# Mutations in a nanobody directed at stage VI sporulation protein F

The target was stage VI sporulation protein F from Paenibacillaceae.

Target sequence: MRYVEYGISPELVQAVKERLKDPGLREQVKAMLQGVTKEHLQHPAAIRQLIASVSYVIDIAIDEQQTASITQFVLDQKIDPNNMFHLIKLWGMFR

Starting nanobody, numbered sequentially along the chain: QVQLQESGGGLVQPGGSLRLSCAASGRTFEDYNMSWFRQAPGKEREFVAVAAAFLGFTFYADSVQGRFTVSRDDAKNTVYLQMNSLKPEDTAVYYCAISRDGATESSVDYWGQGTQVTVSS

The two are predicted to dock like this:
């Protein structure tokens, strides 16, 4: 619900979820995310590069407007990748 | 009606291994976190491990990191806990837990009845 307020498309979210039902793609994205640091998630350019990398792997086009919206959402969440409660809560927002 | 059925507990010597299973029924839980908690006598129930819904990430309490492995099989609606290098301090009732919005005790939506694990020489 809150991601919609940032202008992130529910249709895009559903498409990503559908692609990630493929175990191979899920493992590739998981491996990519395991290298992400807290500092990466505080820099807009690093976030945009991560979005582009995930977009390429799962073969879903993410336009500039969606990229900007996702970037701002990620910045505002102040994500710490080492905080499991934070990560679990973040995923619950996209149900 | 949701039911959680735990199995695999028992008595084991220090250094031994056990594998716990928890089969859920009544609905599917692929978008839920599946976790394990434990409660030793006289202590509060504590988090042990979670197999998160998000990309299958796993997280562990510091006390079990490197010795325990949590996994899930969504086709069987089941979560597992492989416990290796068991120590006497791992003695506890182990609870299966399913939660939608977190992995803390207060966020749990469904609890199992618990299975006793005793590590003793």
């Amino acid at each position: 619900m809150r991601y919609v307020e940032y202008g992130i498309s529910p249709e895009l979210v559903q498409a990503v979820k559908e692609r990630l039902k493929d175990p191979g793609l899920r493992e590739q994205v998981k491996a990519m995310l395991q290298g992400v640091t807290k500092e990466h998630l505080q820099h807009p350019a690093a976030i945009r590069q991560l979005i582009a990398s995930v977009s390429y792997v799962i073969d879903i086009a993410i336009d500039e407007q969606q990229t900007a919206s996702i970037t701002q959402f990620v910045l505002d969440q102040k994500i710490d990748p080492n905080n499991m409660f934070h990560l679990i809560k973040l995923w619950g927002m996209f149900r | 009606q949701v039911q959680l059925q735990e199995s695999g507990g028992g008595l084991v010597q220090p250094g031994g291994s056990l594998r716990l299973s928890c089969a859920a029924s009544g609905r599917t839980f692929e978008d839920y976190n599946m976790s394990w908690f434990r409660q030793a006598p006289g202590k509060e129930r504590e988090f042990v491990a979670v197999a998160a819904a998000f990309l299958g990430f796993t997280f562990y309490a510091d006390s079990v990191q490197g010795r325990f492995t949590v996994s899930r099989d969504d086709a069987k609606n089941t979560v597992y806990l492989q416990m290796n290098s068991l120590k006497p301090e791992d003695t506890a009732v182990y609870y299966c837990a399913i939660s939608r919005d977190g992995a803390t005790e207060s966020s749990v939506d469904y609890w199992g009845q618990g299975t006793q694990v005793t590590v003793s020489s």

All structures and binding outcomes described here are computational predictions, and none has been measured.

## Asp31 to Tyr

In the presence of Asp31 to Tyr, predicted binding appeared diminished relative to the starting nanobody, the first working design. This CDR1 aspartate had only grazed the target's Arg95, yet with tyrosine the complex could not be modelled reliably. Losing an acid near a basic residue may have mattered, although so faint a contact explains little. Asp31 was retained.

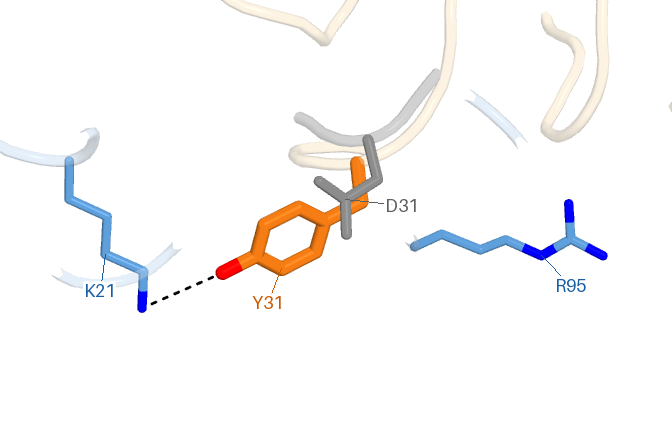
Asp31 to Tyr near target Lys21 and Arg95, with the old side chain in gray, the new one in orange and target residues in blue. Each close-up shows one of several predicted models, with close polar atoms joined by dashes; the text follows the consensus of the predictions, so the two can differ.

## Phe54 to Trp

Carrying Phe54 to Trp in CDR2, the modelled complex appeared less stable than that of the working design. The phenylalanine had rested against target Leu33 and Trp91, whereas the variant had no dependable placement on the target. The larger indole may have been too bulky for this hydrophobic site, and Phe54 stayed.

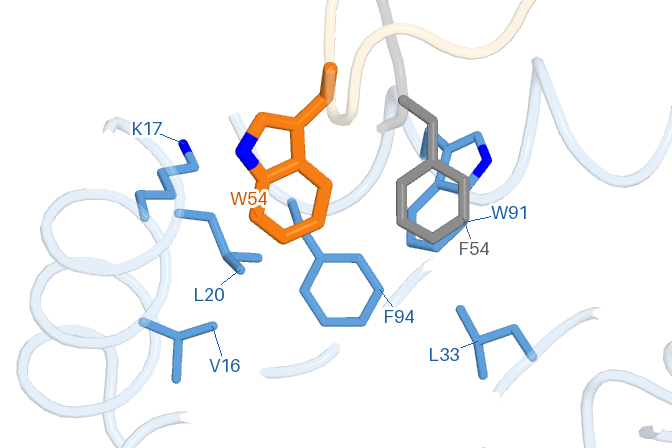
Phe54 to Trp among target Val16, Lys17, Leu20, Leu33, Trp91 and Phe94.

## Gly56 to Arg

According to the model, Gly56 to Arg in CDR2 probably raised affinity for the target. Glycine had offered only a backbone hydrogen bond to target Lys30. Arginine kept that bond and laid its side chain against target Arg26. Elsewhere, binder Phe47 and Ala52 gained contact with target Phe85 and Ile88, respectively, while binder Phe54 left target Leu33.

Two arginines can stack their flat guanidinium groups despite their shared charge, so the added packing may have outweighed the repulsion. This variant became the working design.

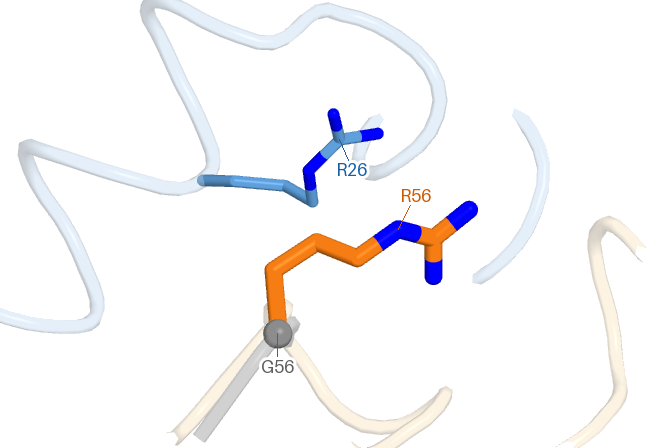
Gly56 to Arg beside target Arg26.

## Phe57 to Leu and Phe59 to Leu

With Phe57 to Leu and Phe59 to Leu together in CDR2, affinity was estimated to be higher than that of the working design. Position 57 kept its contact with target Lys30 and added Met84, while position 59 kept target Met84 and added Phe85. In CDR1, binder Glu30 and Asp31 formed salt bridges with target Lys21 and Lys17, respectively. Against these gains, binder Arg56 lost its backbone hydrogen bond, and binder Arg100 came near the like-charged target Lys17.

The smaller leucines may have let the nanobody settle more favorably, though their separate contributions were not resolved. Both were carried forward.

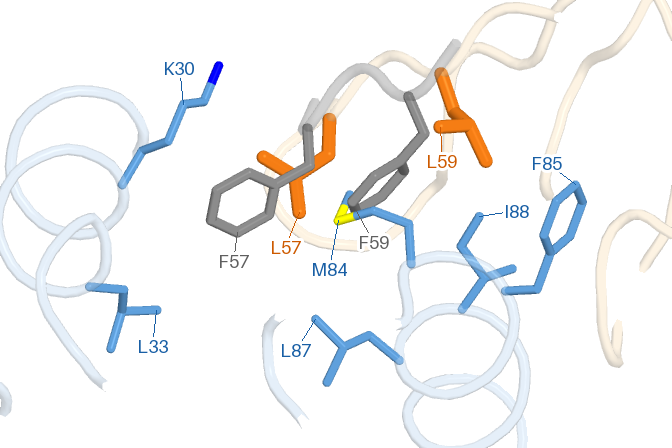
Phe57 to Leu and Phe59 to Leu with target Lys30, Leu33, Met84, Phe85, Leu87 and Ile88.

## Leu57 to Arg

Leu57 to Arg was predicted to make the nanobody a tighter binder than the working design. Arginine lay against the same target residues as leucine, Lys30 and Met84, and binder Phe54 gained contact with target Leu87. Arginine's aliphatic stem can supply packing while its charged end stays solvated, which may suit a site bordered by both lysine and methionine. The largely unchanged contacts did not establish a cause, however. Arg57 joined the working design.

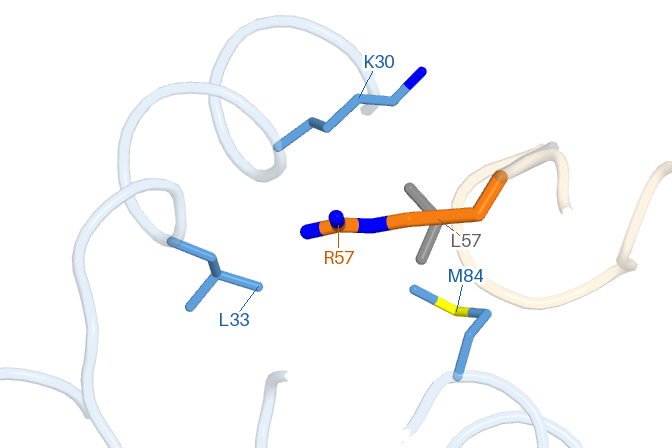
Leu57 to Arg near target Lys30, Leu33 and Met84.

## Arg56 to Asn

Set against the working design, the Arg56 to Asn variant was a much weaker binder in the prediction. Asparagine still touched target Arg26 and removed the pairing of positive charges, so charge alone would have suggested an improvement. Its short side chain presumably could not reproduce the packing of arginine, which was kept.

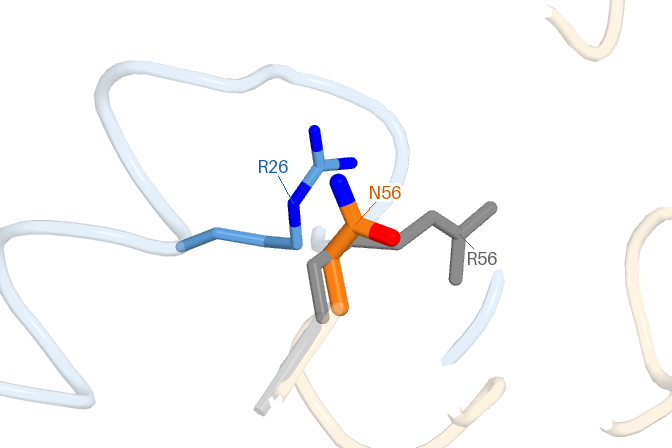
Arg56 to Asn beside target Arg26.

## Arg100 to Asp

With Arg100 to Asp in CDR3, computed binding appeared reduced. Arginine had contacted target Arg95, close to the positive charges of both that residue and target Lys17. Aspartate maintained the contact without the repulsion, and binder Asp31 gained a salt bridge and a backbone hydrogen bond to target Arg95. However, binder Asp101 lost its own salt bridge to that residue.

The additional acid seemed to rearrange the partners of target Arg95 without benefit. The mutation was not adopted.

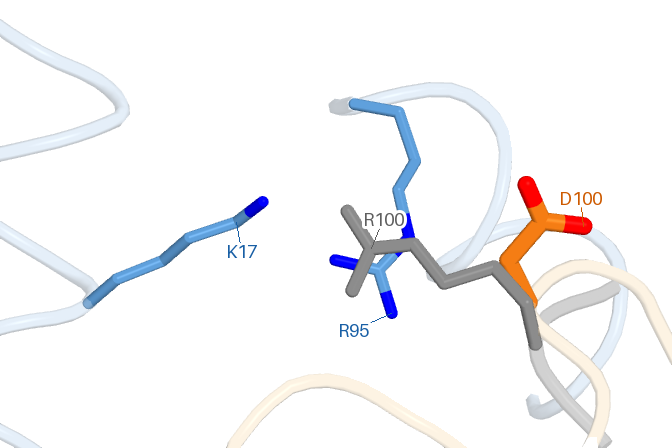
Arg100 to Asp near target Lys17 and Arg95.

## Val50 to Leu

Carrying Val50 to Leu in CDR2, the predicted complex appeared far less stable than that of the working design. Valine had brushed target Ile88, and leucine made only marginal contact with Ile88 and Met84. Binder Phe47 and Ala103 lost their packing against target Phe85 and Ile88, respectively. Binder Asp31 gained a hydrogen bond to target Trp91, and binder Arg100 moved away from target Lys17, but these changes evidently did not compensate.

The longer side chain may have disturbed its neighbors on the hydrophobic patch. Val50 remained.

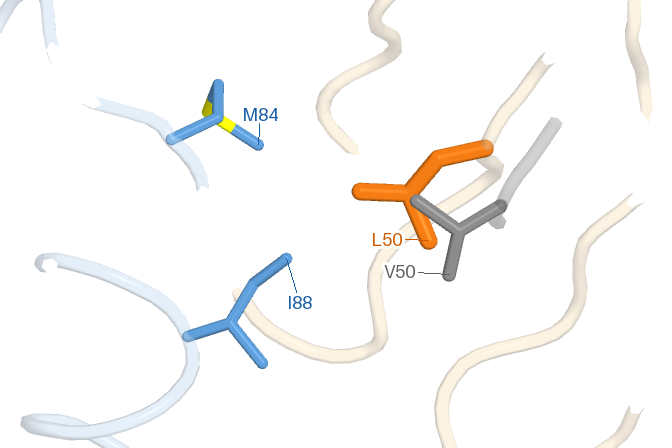
Val50 to Leu with target Met84 and Ile88.

## Arg57 to Leu and Gly102 to Ala

By the model's estimate, Arg57 to Leu combined with Gly102 to Ala probably lowered affinity. Position 57 still contacted target Lys30 and Met84. In CDR3, glycine had skimmed target Ile88 and Lys89, whereas alanine packed against Lys89. Binder Asp31 again gained a hydrogen bond to target Trp91, and binder Arg100 drew away from target Lys17.

Because the earlier comparison had favored arginine over leucine at position 57, that reversal could account for the decline, leaving the effect of alanine uncertain. Neither mutation was kept.

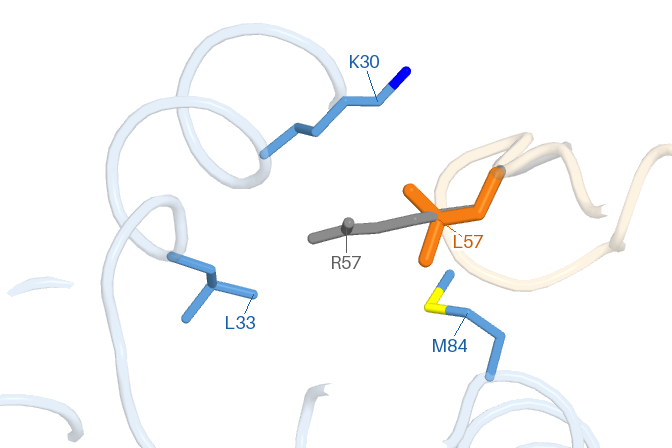
Arg57 to Leu near target Lys30, Leu33 and Met84.

## Phe29 to Leu

The affinity of the Phe29 to Leu variant was estimated to be close to that of the working design. Neither side chain at this CDR1 position made persistent contact with the target, consistent with the neutral result. The working design kept Phe29.

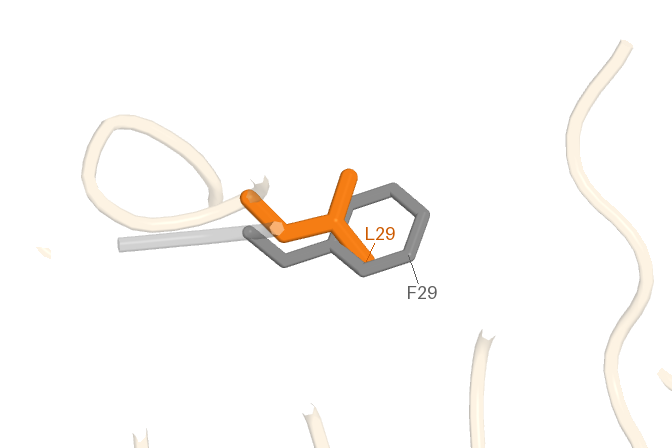
Phe29 to Leu, with no target residue near enough to be drawn.

## Ala103 to Pro and Thr104 to Asp

Together, Ala103 to Pro and Thr104 to Asp in CDR3 were expected to make the nanobody bind more tightly than the working design. Proline preserved alanine's contacts with target Phe85 and Ile88. Threonine had no lasting contact in the working design, but aspartate lay against target Phe85 and formed a salt bridge with Lys89. Binder Glu30 and Phe54 gained packing against target Lys21 and Met84, respectively, while binder Phe47 left target Phe85.

Proline may have stiffened the loop while aspartate supplied a complementary charge, but the benefit could not be divided between them. Both entered the working design.

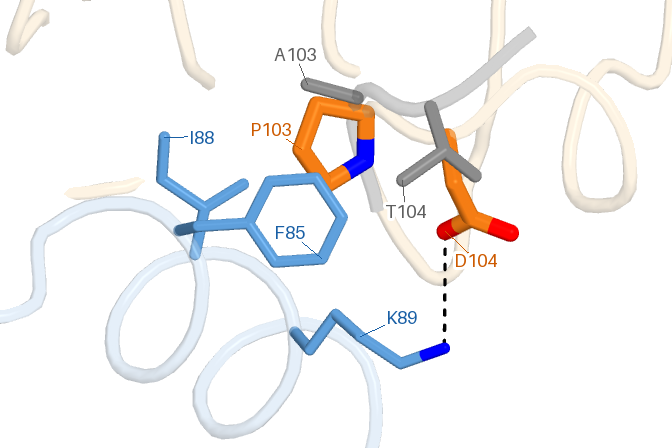
Ala103 to Pro and Thr104 to Asp with target Phe85, Ile88 and Lys89.

## Ala53 to Leu and Arg100 to Lys

Compared with the working design, the variant bearing Ala53 to Leu and Arg100 to Lys was modelled as a much weaker binder. Leucine in CDR2, like alanine, scarcely reached target Trp91. Lysine kept the contact with target Arg95 without arginine's close approach of like charges. Binder Phe54 gained contact with target Ile88, and binder Leu55 a backbone hydrogen bond to target Lys30.

In CDR1, however, Glu30 lost both its packing and its salt bridge with target Lys21, and Asp31 lost its packing against target Lys17. This loosening offered a plausible explanation, although it could not be assigned to either mutation. Both were discarded.

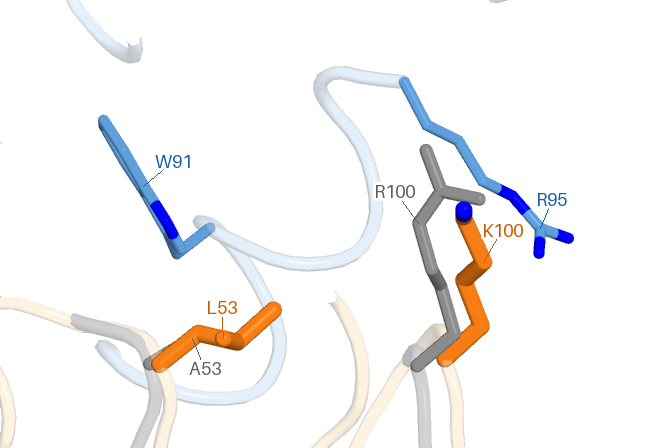
Ala53 to Leu and Arg100 to Lys near target Trp91 and Arg95.

## Ala52 to Arg and Arg56 to Asp

In the presence of Ala52 to Arg and Arg56 to Asp, both in CDR2, predicted binding appeared greatly diminished. The original residues had contacted target Ile88 and Arg26, respectively, but the variant yielded no reliable binding arrangement. A long, charged residue may have fitted poorly beside target Ile88, and aspartate, despite complementing target Arg26 in charge, may have been too short to replace arginine's packing. Either could have been responsible, and neither was retained.

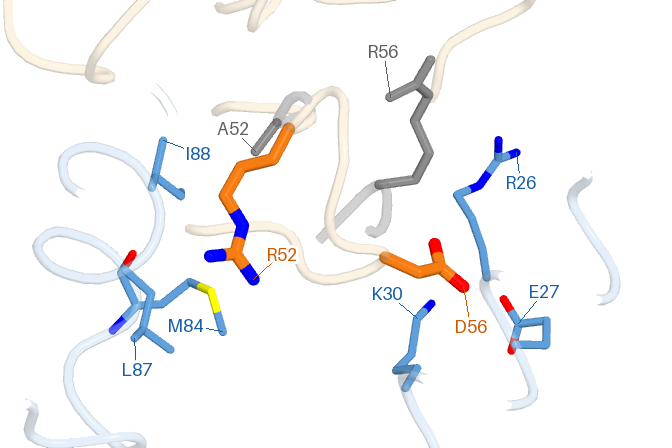
Ala52 to Arg and Arg56 to Asp, superimposed on the earlier design's pose, with target Arg26, Glu27, Lys30, Met84, Leu87 and Ile88.

## Ala52 to Met and Leu59 to Phe

Carrying Ala52 to Met and Leu59 to Phe, the computed complex appeared much less stable than that of the working design. Methionine added target Leu87 to alanine's contact with Ile88. Phenylalanine kept target Met84 but exchanged Phe85 for Asn82, Asn83 and Leu87.

The nanobody shifted on the target. Binder Phe47 reached target Met84, binder Ala53 packed against target Trp91, and binder Arg57 formed a hydrogen bond to the backbone of target Pro81. Meanwhile, binder Glu30 lost its packing against target Lys21, and binder Asp31 lost both its packing and its salt bridge with target Lys17. The combined bulk in CDR2 may therefore have gained local contacts at the expense of CDR1. The working design was unchanged.

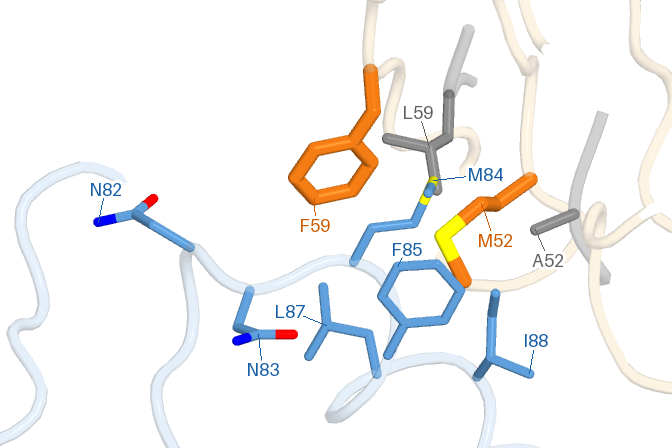
Ala52 to Met and Leu59 to Phe with target Asn82, Asn83, Met84, Phe85, Leu87 and Ile88.

## Arg56 to Tyr

The model indicated that Arg56 to Tyr probably lowered affinity sharply. Tyrosine still lay against target Arg26, but binder Glu30 and Leu59 lost packing against target Lys21 and Met84, respectively, and binder Arg57 approached the like-charged target Lys30. Since both a small amide and a large ring had fared poorly here, arginine's particular reach and flexibility seemed more important than size alone. Arg56 was preserved.

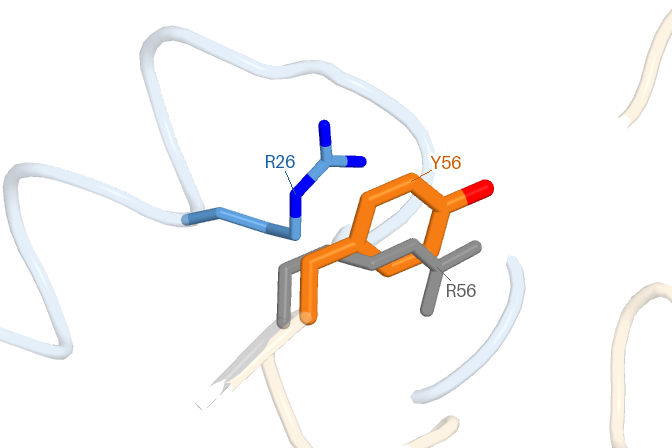
Arg56 to Tyr beside target Arg26.

## Pro103 to Thr

The affinity of the Pro103 to Thr variant was estimated to be lower than that of the working design. Proline had packed against target Phe85 and Ile88, which threonine only grazed. Binder Asp104 also lost its contact with target Phe85, and binder Glu30 its packing against target Lys21. New contacts from binder Phe47 to target Phe85, and from binder Phe54 and Leu59 to target Ile88, did not make up the difference.

A compact, nonpolar residue appeared better suited to this surface than one bearing a hydroxyl group. Pro103 was kept.

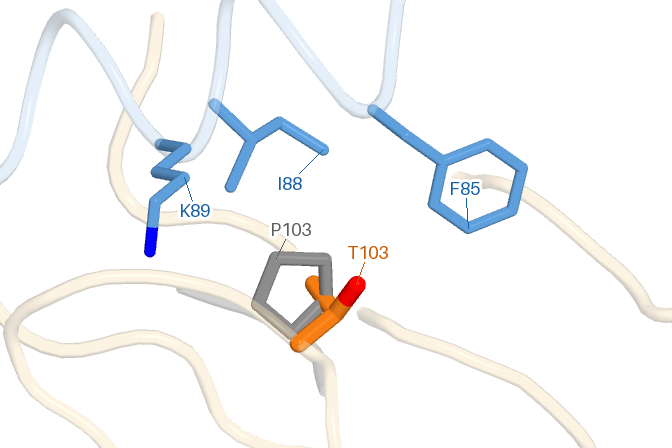
Pro103 to Thr with target Phe85, Ile88 and Lys89.

## Asp104 to Trp

Asp104 to Trp was predicted to make the nanobody a far looser binder than the working design. Tryptophan retained the contact with target Phe85 but could not form the salt bridge with Lys89, and binder Glu30 lost its packing against target Lys21. The charge pair thus seemed more valuable here than a large aromatic surface, and Asp104 remained.

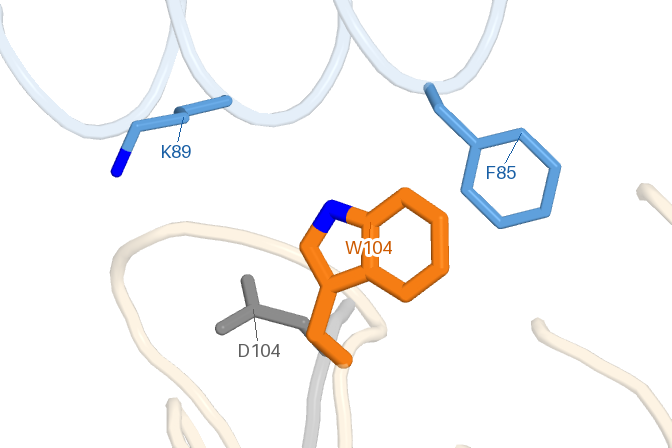
Asp104 to Trp near target Phe85 and Lys89.

## The resulting design and the preferences of the target

The best design overall was the one obtained with Ala103 to Pro and Thr104 to Asp. It also carried Gly56 to Arg, Phe57 to Arg (by way of leucine) and Phe59 to Leu. Its predicted binding was far better than that of the starting nanobody, and its interface was modelled with confidence.

Final sequence: QVQLQESGGGLVQPGGSLRLSCAASGRTFEDYNMSWFRQAPGKEREFVAVAAAFLRRTLYADSVQGRFTVSRDDAKNTVYLQMNSLKPEDTAVYYCAISRDGPDESSVDYWGQGTQVTVSS

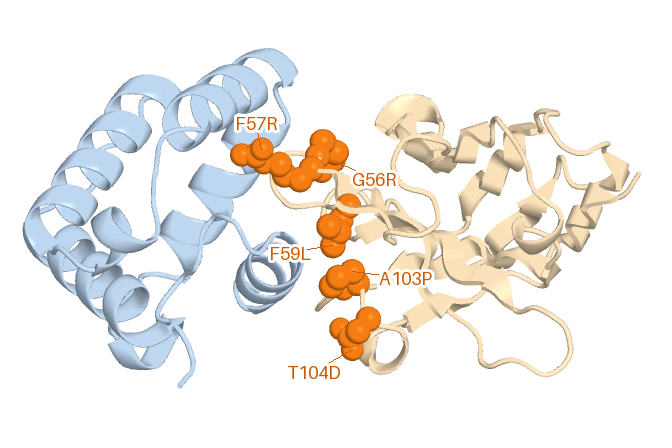
The whole final complex, with the target in pale blue, the binder in pale orange and side chains that differ from the start as orange spheres.

The predictions favored closely fitting nonpolar side chains over the target's helical hydrophobic surface. Binder Phe54 covered target Met84, Leu87 and Trp91, while binder Leu55 met target Leu20, Arg26, Val29 and Lys30. The compact binder residues Ala52, Leu59 and Pro103 shared the patch formed by target Met84, Phe85 and Ile88.

Around this surface, the favored design placed acids opposite basic residues: binder Glu30, Asp31, Asp101 and Asp104 paired with target Lys21, Lys17, Arg95 and Lys89, respectively. Charge matching alone was an incomplete guide, since arginine was preferred at binder positions 56, 57 and 100, against target Arg26, Lys30 and Arg95, respectively.

The predictions argued against enlarging binder Val50 or Phe54, placing a polar residue at position 103, or exchanging Asp31 or Asp104 for an aromatic residue. Added bulk at binder positions 52, 53 and 59 was also disfavored, though only in paired mutations. Above all, they argued against replacing binder Arg56, and against gaining local contacts at the cost of the CDR1 salt bridges.